# Mutating an antibody Fv against Triticum ubiquitinyl hydrolase 1

The target is ubiquitinyl hydrolase 1 from Triticum, possibly a single domain of it: MFIIFLQINLQQGIHNTNEINKKFEHKNRLDKKDLVMLPVLDCDNVNNREGGRHYWVFNINLRDGRFEVLDSNRKLEDVDLMDTASTIVGAVCQLWRKHYPKQSIEHFQIIDIDVPKQISK

The starting Fv, numbered sequentially along each chain: VH: QVQLVQSGAEVKKPGASVKVSCKASGYFFTIGAIHWVRQAPGQGLEWMGRIILGFNHAKYAPRLQDRVTMTRDTSTSTVYMELSSLRSEDTAVYYCARQFVNTIDYWGQGTTVTVSS VL: DVVMTQSPLSLPVTLGQPASISCKSSQSLQLSEDYSLLNWFQQRPGQSPRRLIYEASNRASGVPDRFSGSGSGTDFTLKISRVEAEDVGVYYCMQNLKYPYTFGQGTRLEIK

Every structure and every change in binding described here is predicted by a computational model, and none is measured.

## VH R50F

VH R50, in CDR-H2, forms a salt bridge with target D83. With phenylalanine in its place, the variant ranks far lower, and the starting design remains the parent. The model finds no reliable way to dock the variant. A neutral ring cannot pair with a carboxylate, so the missing salt bridge is the likely cause.

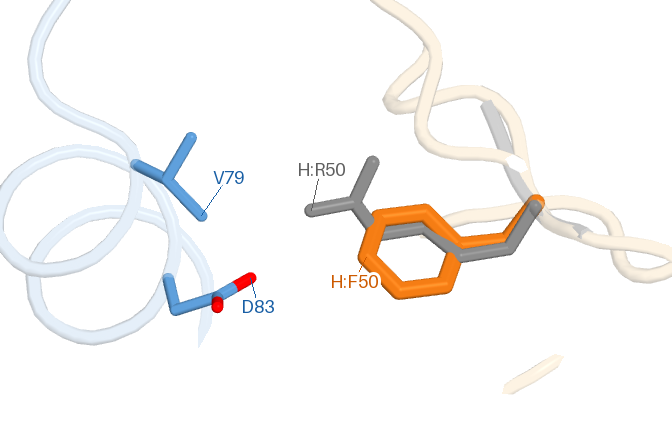
VH R50F laid onto the parent's pose near target V79 and D83, with the old side chain gray, the new one orange and target residues blue. The close-ups each come from a single predicted structure, whose polar contacts are dashed; the description keeps to bonds found in a majority of the models.

## VL S32D

VL S32, a CDR-L1 residue that only grazes target Q12, becomes aspartate. Predicted affinity is much lower, and the binding geometry becomes uncertain. So slight a contact does not explain the loss, though a negative charge may be costly to bury here.

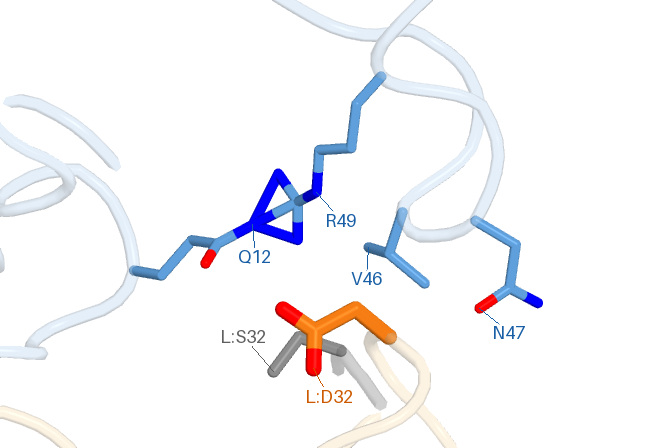
VL S32D laid onto the parent's pose, with target Q12, V46, N47 and R49.

## VH F28I/G54N

VH F28 in CDR-H1 rests against target E106 and H107, while VH G54 in CDR-H2 has no consistent partner. Changing them to isoleusine and asparagine brings a large predicted loss. No dependable complex emerges, and the effect of the branched side chain at 28 cannot be separated from that of the amide at 54.

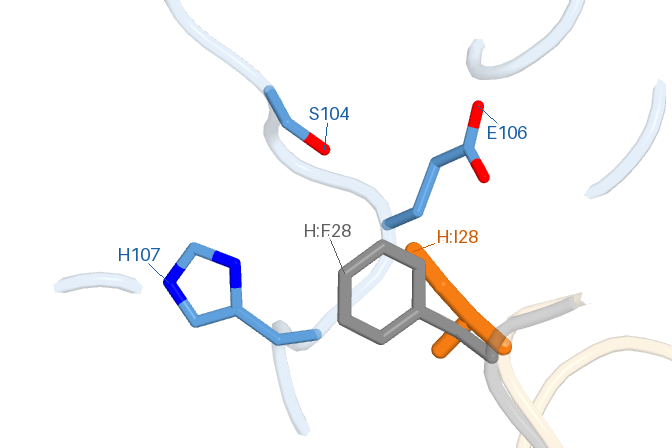
VH F28I laid onto the parent's pose, with target S104, E106 and H107.

## VH N102K

In CDR-H3, VH N102 brushes target Q12 and G13. The lysine variant ranks higher and becomes the parent. VH K102 lies against target T87, which suggests that a longer, flexible side chain can reach this helix while keeping a polar tip in water.

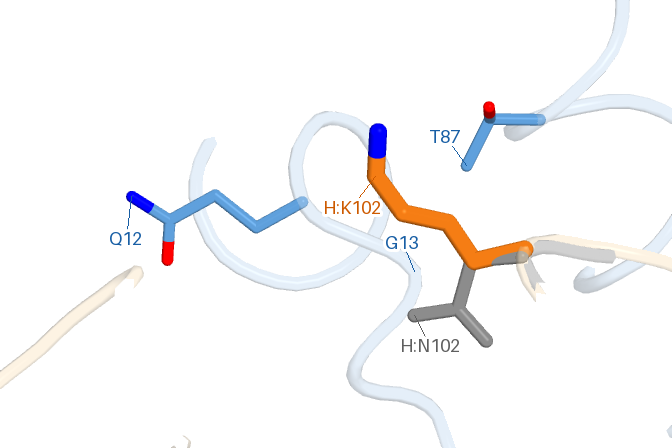
VH N102K with target Q12, G13 and T87.

## VH F28Y/F100L

This variant adds a hydroxyl to VH F28, beside target E106 and H107, and puts leucine at VH F100, which contacts target G90 and Q94. The result is a predicted gain, and both mutations are carried forward.

VH Y28 keeps the same partners, while VH L100 retains only target Q94. Leucine may fit the helix more comfortably than a ring, but the contacts do not show which mutation helps.

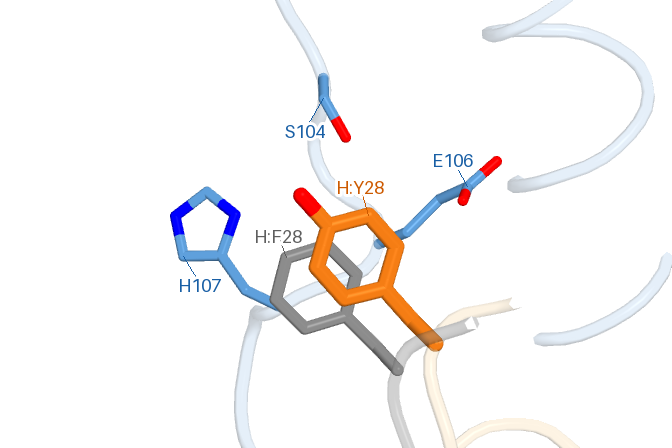
VH F28Y with target S104, E106 and H107.

## VL L31K/Y99Q

VL L31 in CDR-L1 touches target Q12, and VL Y99 in CDR-L3 both leans on target D83 and hydrogen-bonds to it. With lysine and glutamine at these positions, the Fv is much less likely to bind, by the model, so the parent stays.

Neither new residue holds a contact, and VH K102 settling against target Q12 and T87 does not compensate. Glutamine is probably too short to replace tyrosine at target D83, although either mutation could account for the loss.

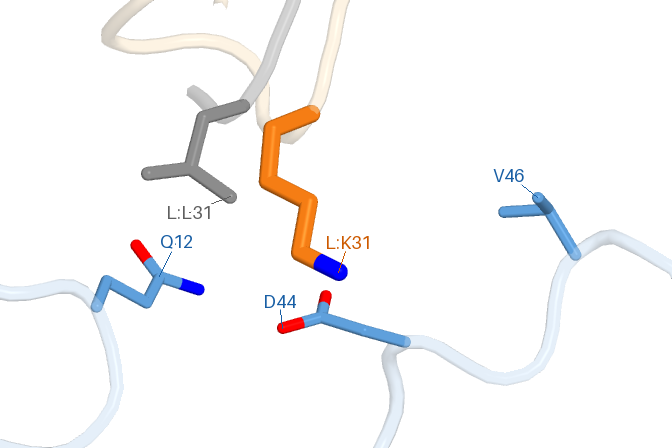
VL L31K with target Q12, D44 and V46.

## VH G54I

VH G54 has no side chain and no lasting contact with the target. Predicted affinity is higher with isoleucine there, and this variant is the new parent.

VH I54 meets target I110, a strand residue, and this nonpolar pairing is a plausible source of the gain. The Fv also shifts. VL S32 now contacts target Q11 and hydrogen-bonds to its backbone, and VL Y35 trades target I14 for Q12. Meanwhile, VH V101 leaves target G13, and VL L31 leaves target Q12. Part of the benefit may come from this rearrangement.

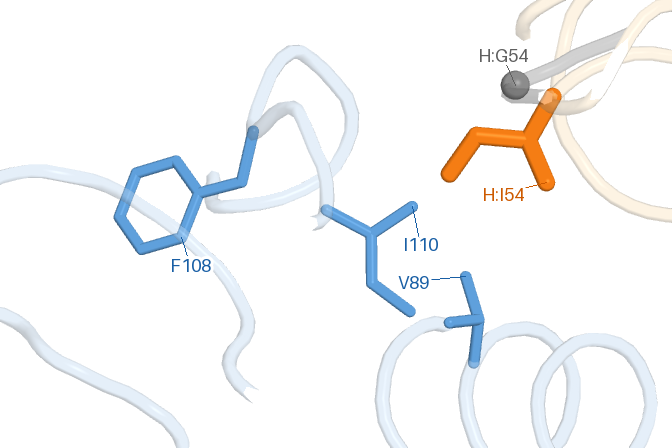
VH G54I with target V89, F108 and I110.

## VH Y28F/VL K98Q

VH Y28, against target E106 and H107, returns to phenylalanine, while VL K98, which skims target N47, becomes glutamine. The variant ranks about level with the parent, which is kept.

VH F28 makes the same contacts, and VL Q98 makes none that persist. Unless the mutations offset each other, the hydroxyl matters little. That points tentatively to VH F100L as the useful half of the earlier pair.

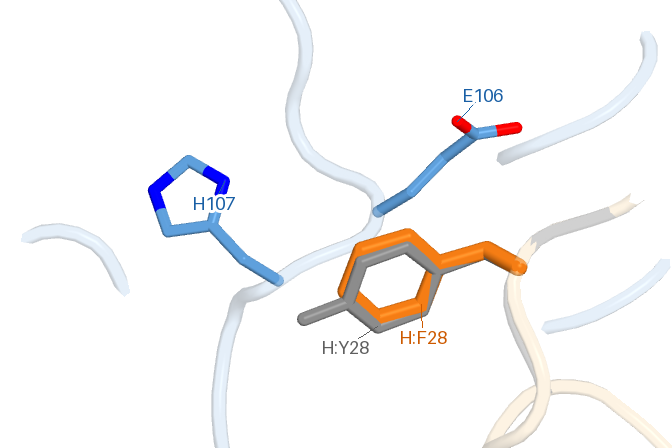
VH Y28F with target E106 and H107.

## VH K102P

In the current parent, VH K102 makes only glancing contact with target T87. Proline here gives a large predicted loss, and the model cannot place the Fv with confidence. Proline restricts the backbone and removes its amide hydrogen, so it may distort CDR-H3 as well as taking away the polar tip.

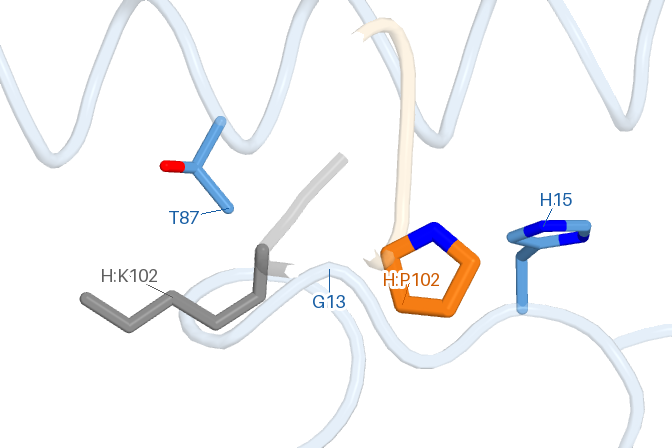
VH K102P with target G13, H15 and T87.

## VH I31W/VL L97N

VH I31 in CDR-H1 sits against target C93 and E106, and VL L97 in CDR-L3 lightly touches target V46 and N47. The variant with tryptophan and asparagine ranks far below the parent.

VH W31 keeps both partners, while VL N97 has no stable contact. The Fv moves, separating VH I52 from target S86 and VH V101 from target A91, and breaking the hydrogen bond from VL S32 to target Q11. The bulky indole may push the interface out of register, but the VL mutation could also contribute.

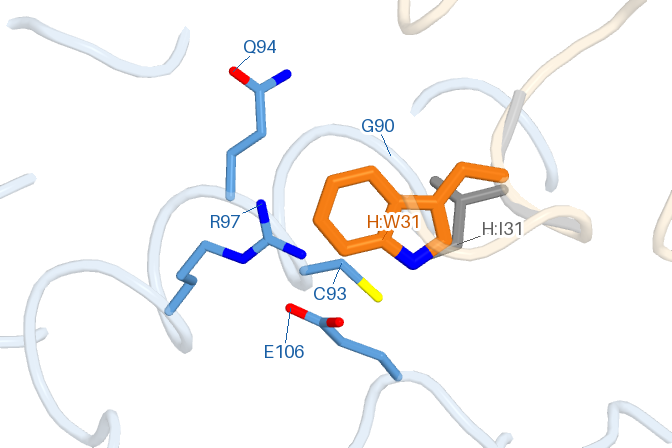
VH I31W with target G90, C93, Q94, R97 and E106.

## VH V101G/VL Y35T

VH V101 in CDR-H3 covers target G90 and A91, while VL Y35 in CDR-L1 lies along target Q11, Q12 and G13. When they shrink to glycine and threonine, predicted affinity is far lower.

VH G101 just reaches target T87, and VL T35 loses hold of the loop. The pose changes and brings new contacts, including VH I54 with target V89 and VH F55 with target S86. However, VH Y28, I31 and I52 part from target H107, E106 and S86, respectively. Removing two packing surfaces at once probably unseats the Fv.

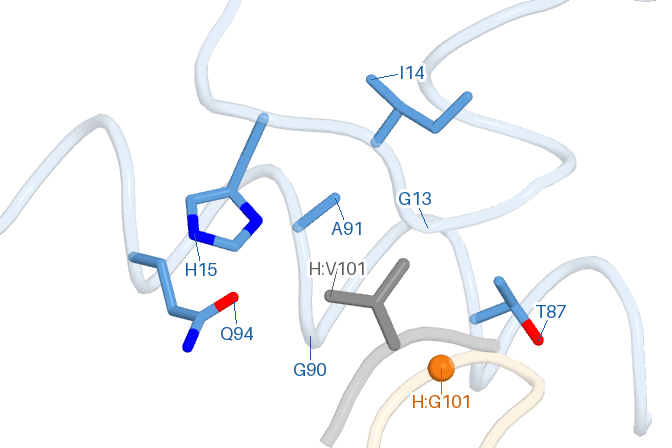
VH V101G with target residues including G13, T87, G90 and A91.

## VH V101S

Here VH V101, over target G90 and A91, changes alone to serine. By the model, this variant is much less likely to bind.

VH S101 contacts target G13 instead. VH Y28 loses target H107, VH H57 loses target V79, and VL S32 loses its hydrogen bond to target Q11. Glycine and alanine leave a shallow nonpolar patch on the target helix, which valine probably fills better than a smaller or polar residue can.

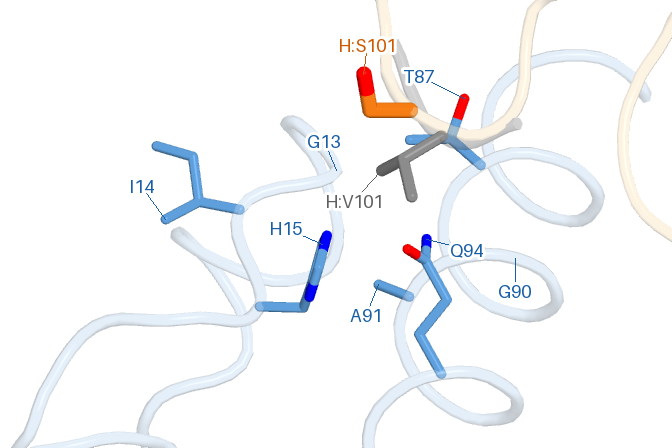
VH V101S with target residues including G13, G90 and A91.

## VH K102L

Leucine replaces VH K102, at the fringe of target T87. The predicted loss is large, and no trustworthy pose results. The faint lysine contact does not explain this. Since leucine and proline both fare poorly, while asparagine supports a modelled complex and lysine improves on it, the position seems to prefer a polar side chain.

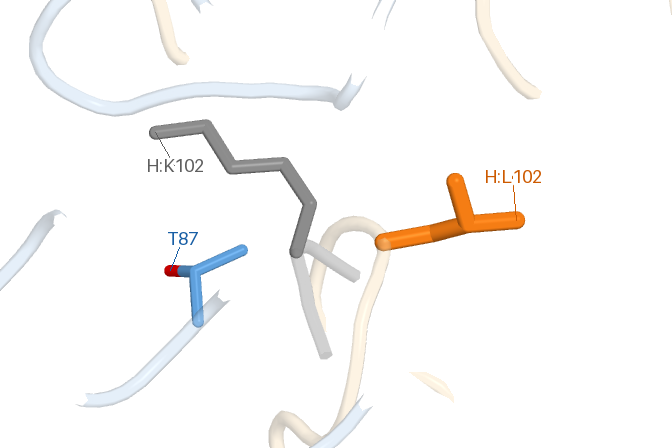
VH K102L with target T87.

## VH I31S

VH I31, which contacts target C93 and E106, is cut back to serine. The variant ranks much lower, with no well-defined docking. Serine probably offers too little nonpolar surface here. Together with the less conclusive tryptophan variant, this suggests a need for a medium-sized hydrophobic residue.

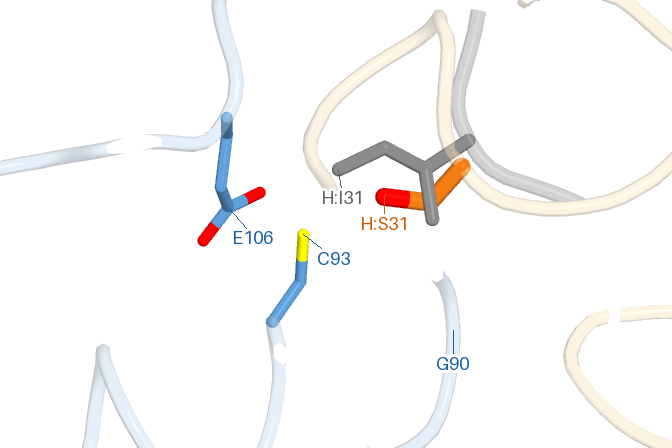
VH I31S with target G90, C93 and E106.

## VH Y28S

Serine removes the ring that VH Y28 lays against target E106 and H107. Predicted affinity is essentially unchanged, and the parent keeps its tyrosine.

VH S28 still touches target E106 and adds a hydrogen bond to it, perhaps offsetting the lost contact with target H107. This tolerance makes VH G54N the stronger suspect in VH F28I/G54N, though isoleucine at 28 is never tested alone.

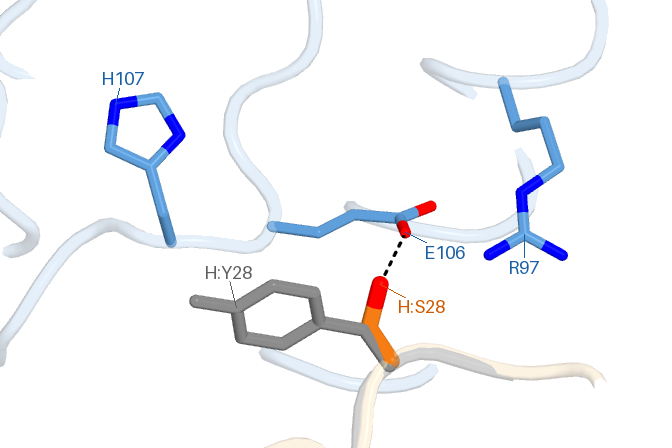
VH Y28S with target R97, E106 and H107.

## VL E55R

VL E55 in CDR-L2 hydrogen-bonds to target N16. Reversing its charge with arginine causes a large predicted loss, and the parent stands.

VL R55 lies against target I14 instead. A few contacts appear elsewhere, such as VL L31 with target Q12, but VH I52 loses target S86, VH H57 loses target V79, and VL S32 no longer bonds to the backbone of target Q11. Glutamate can accept a hydrogen bond, whereas arginine's side chain only donates them, and its greater length may also disturb the fit.

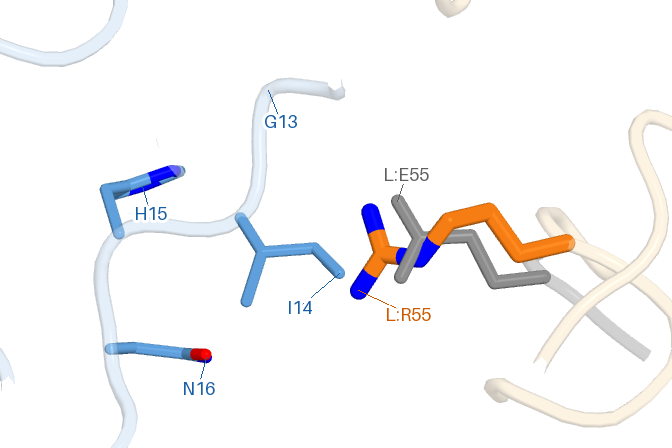
VL E55R with target G13, I14, H15 and N16.

## VH F28Y/G54I/F100L/N102K

The best design overall carries these four VH mutations and an unchanged VL. It ranks far higher than the start, and the model is confident in its interface.

Its sequence: VH: QVQLVQSGAEVKKPGASVKVSCKASGYYFTIGAIHWVRQAPGQGLEWMGRIILIFNHAKYAPRLQDRVTMTRDTSTSTVYMELSSLRSEDTAVYYCARQLVKTIDYWGQGTTVTVSS VL: DVVMTQSPLSLPVTLGQPASISCKSSQSLQLSEDYSLLNWFQQRPGQSPRRLIYEASNRASGVPDRFSGSGSGTDFTLKISRVEAEDVGVYYCMQNLKYPYTFGQGTRLEIK

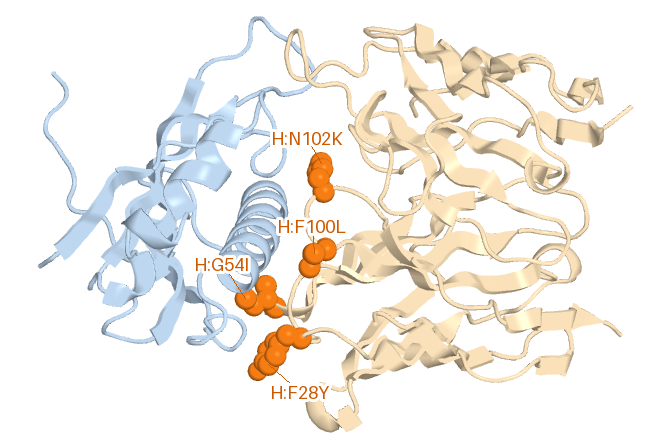
The whole final complex, with the target pale blue, the Fv pale orange and the side chains that differ from the start as orange spheres.

## What this target wants from a binder

The predictions favor nonpolar side chains of fitting size along the target helix from V79 to Q94 and on nearby I110. VH I52, F55 and H57 gather around target M82, and VH I54 joins F55 on target I110. Farther along, VH V101 covers target G90 and A91, VH I31 meets target C93, and VH L100 meets target Q94.

They also favor keeping specific polar partners: VH R50 and VL Y99 for target D83, VL E55 for target N16, and VL S32 for the backbone of target Q11, with the VL Y35 ring along the same loop. Lysine is the best of the residues tried at VH 102, while VH 28 accepts either an aromatic ring or serine.

By the model, the changes to avoid are removing the salt bridge at VH 50, putting a small polar residue at VH 31 or 101, placing proline or leucine at VH 102, adding a negative charge at VL 32, and reversing the charge at VL 55. Extra bulk at VH 31 and loss of the tyrosines at VL 35 and 99 also look unfavorable, though that evidence comes only from paired mutations.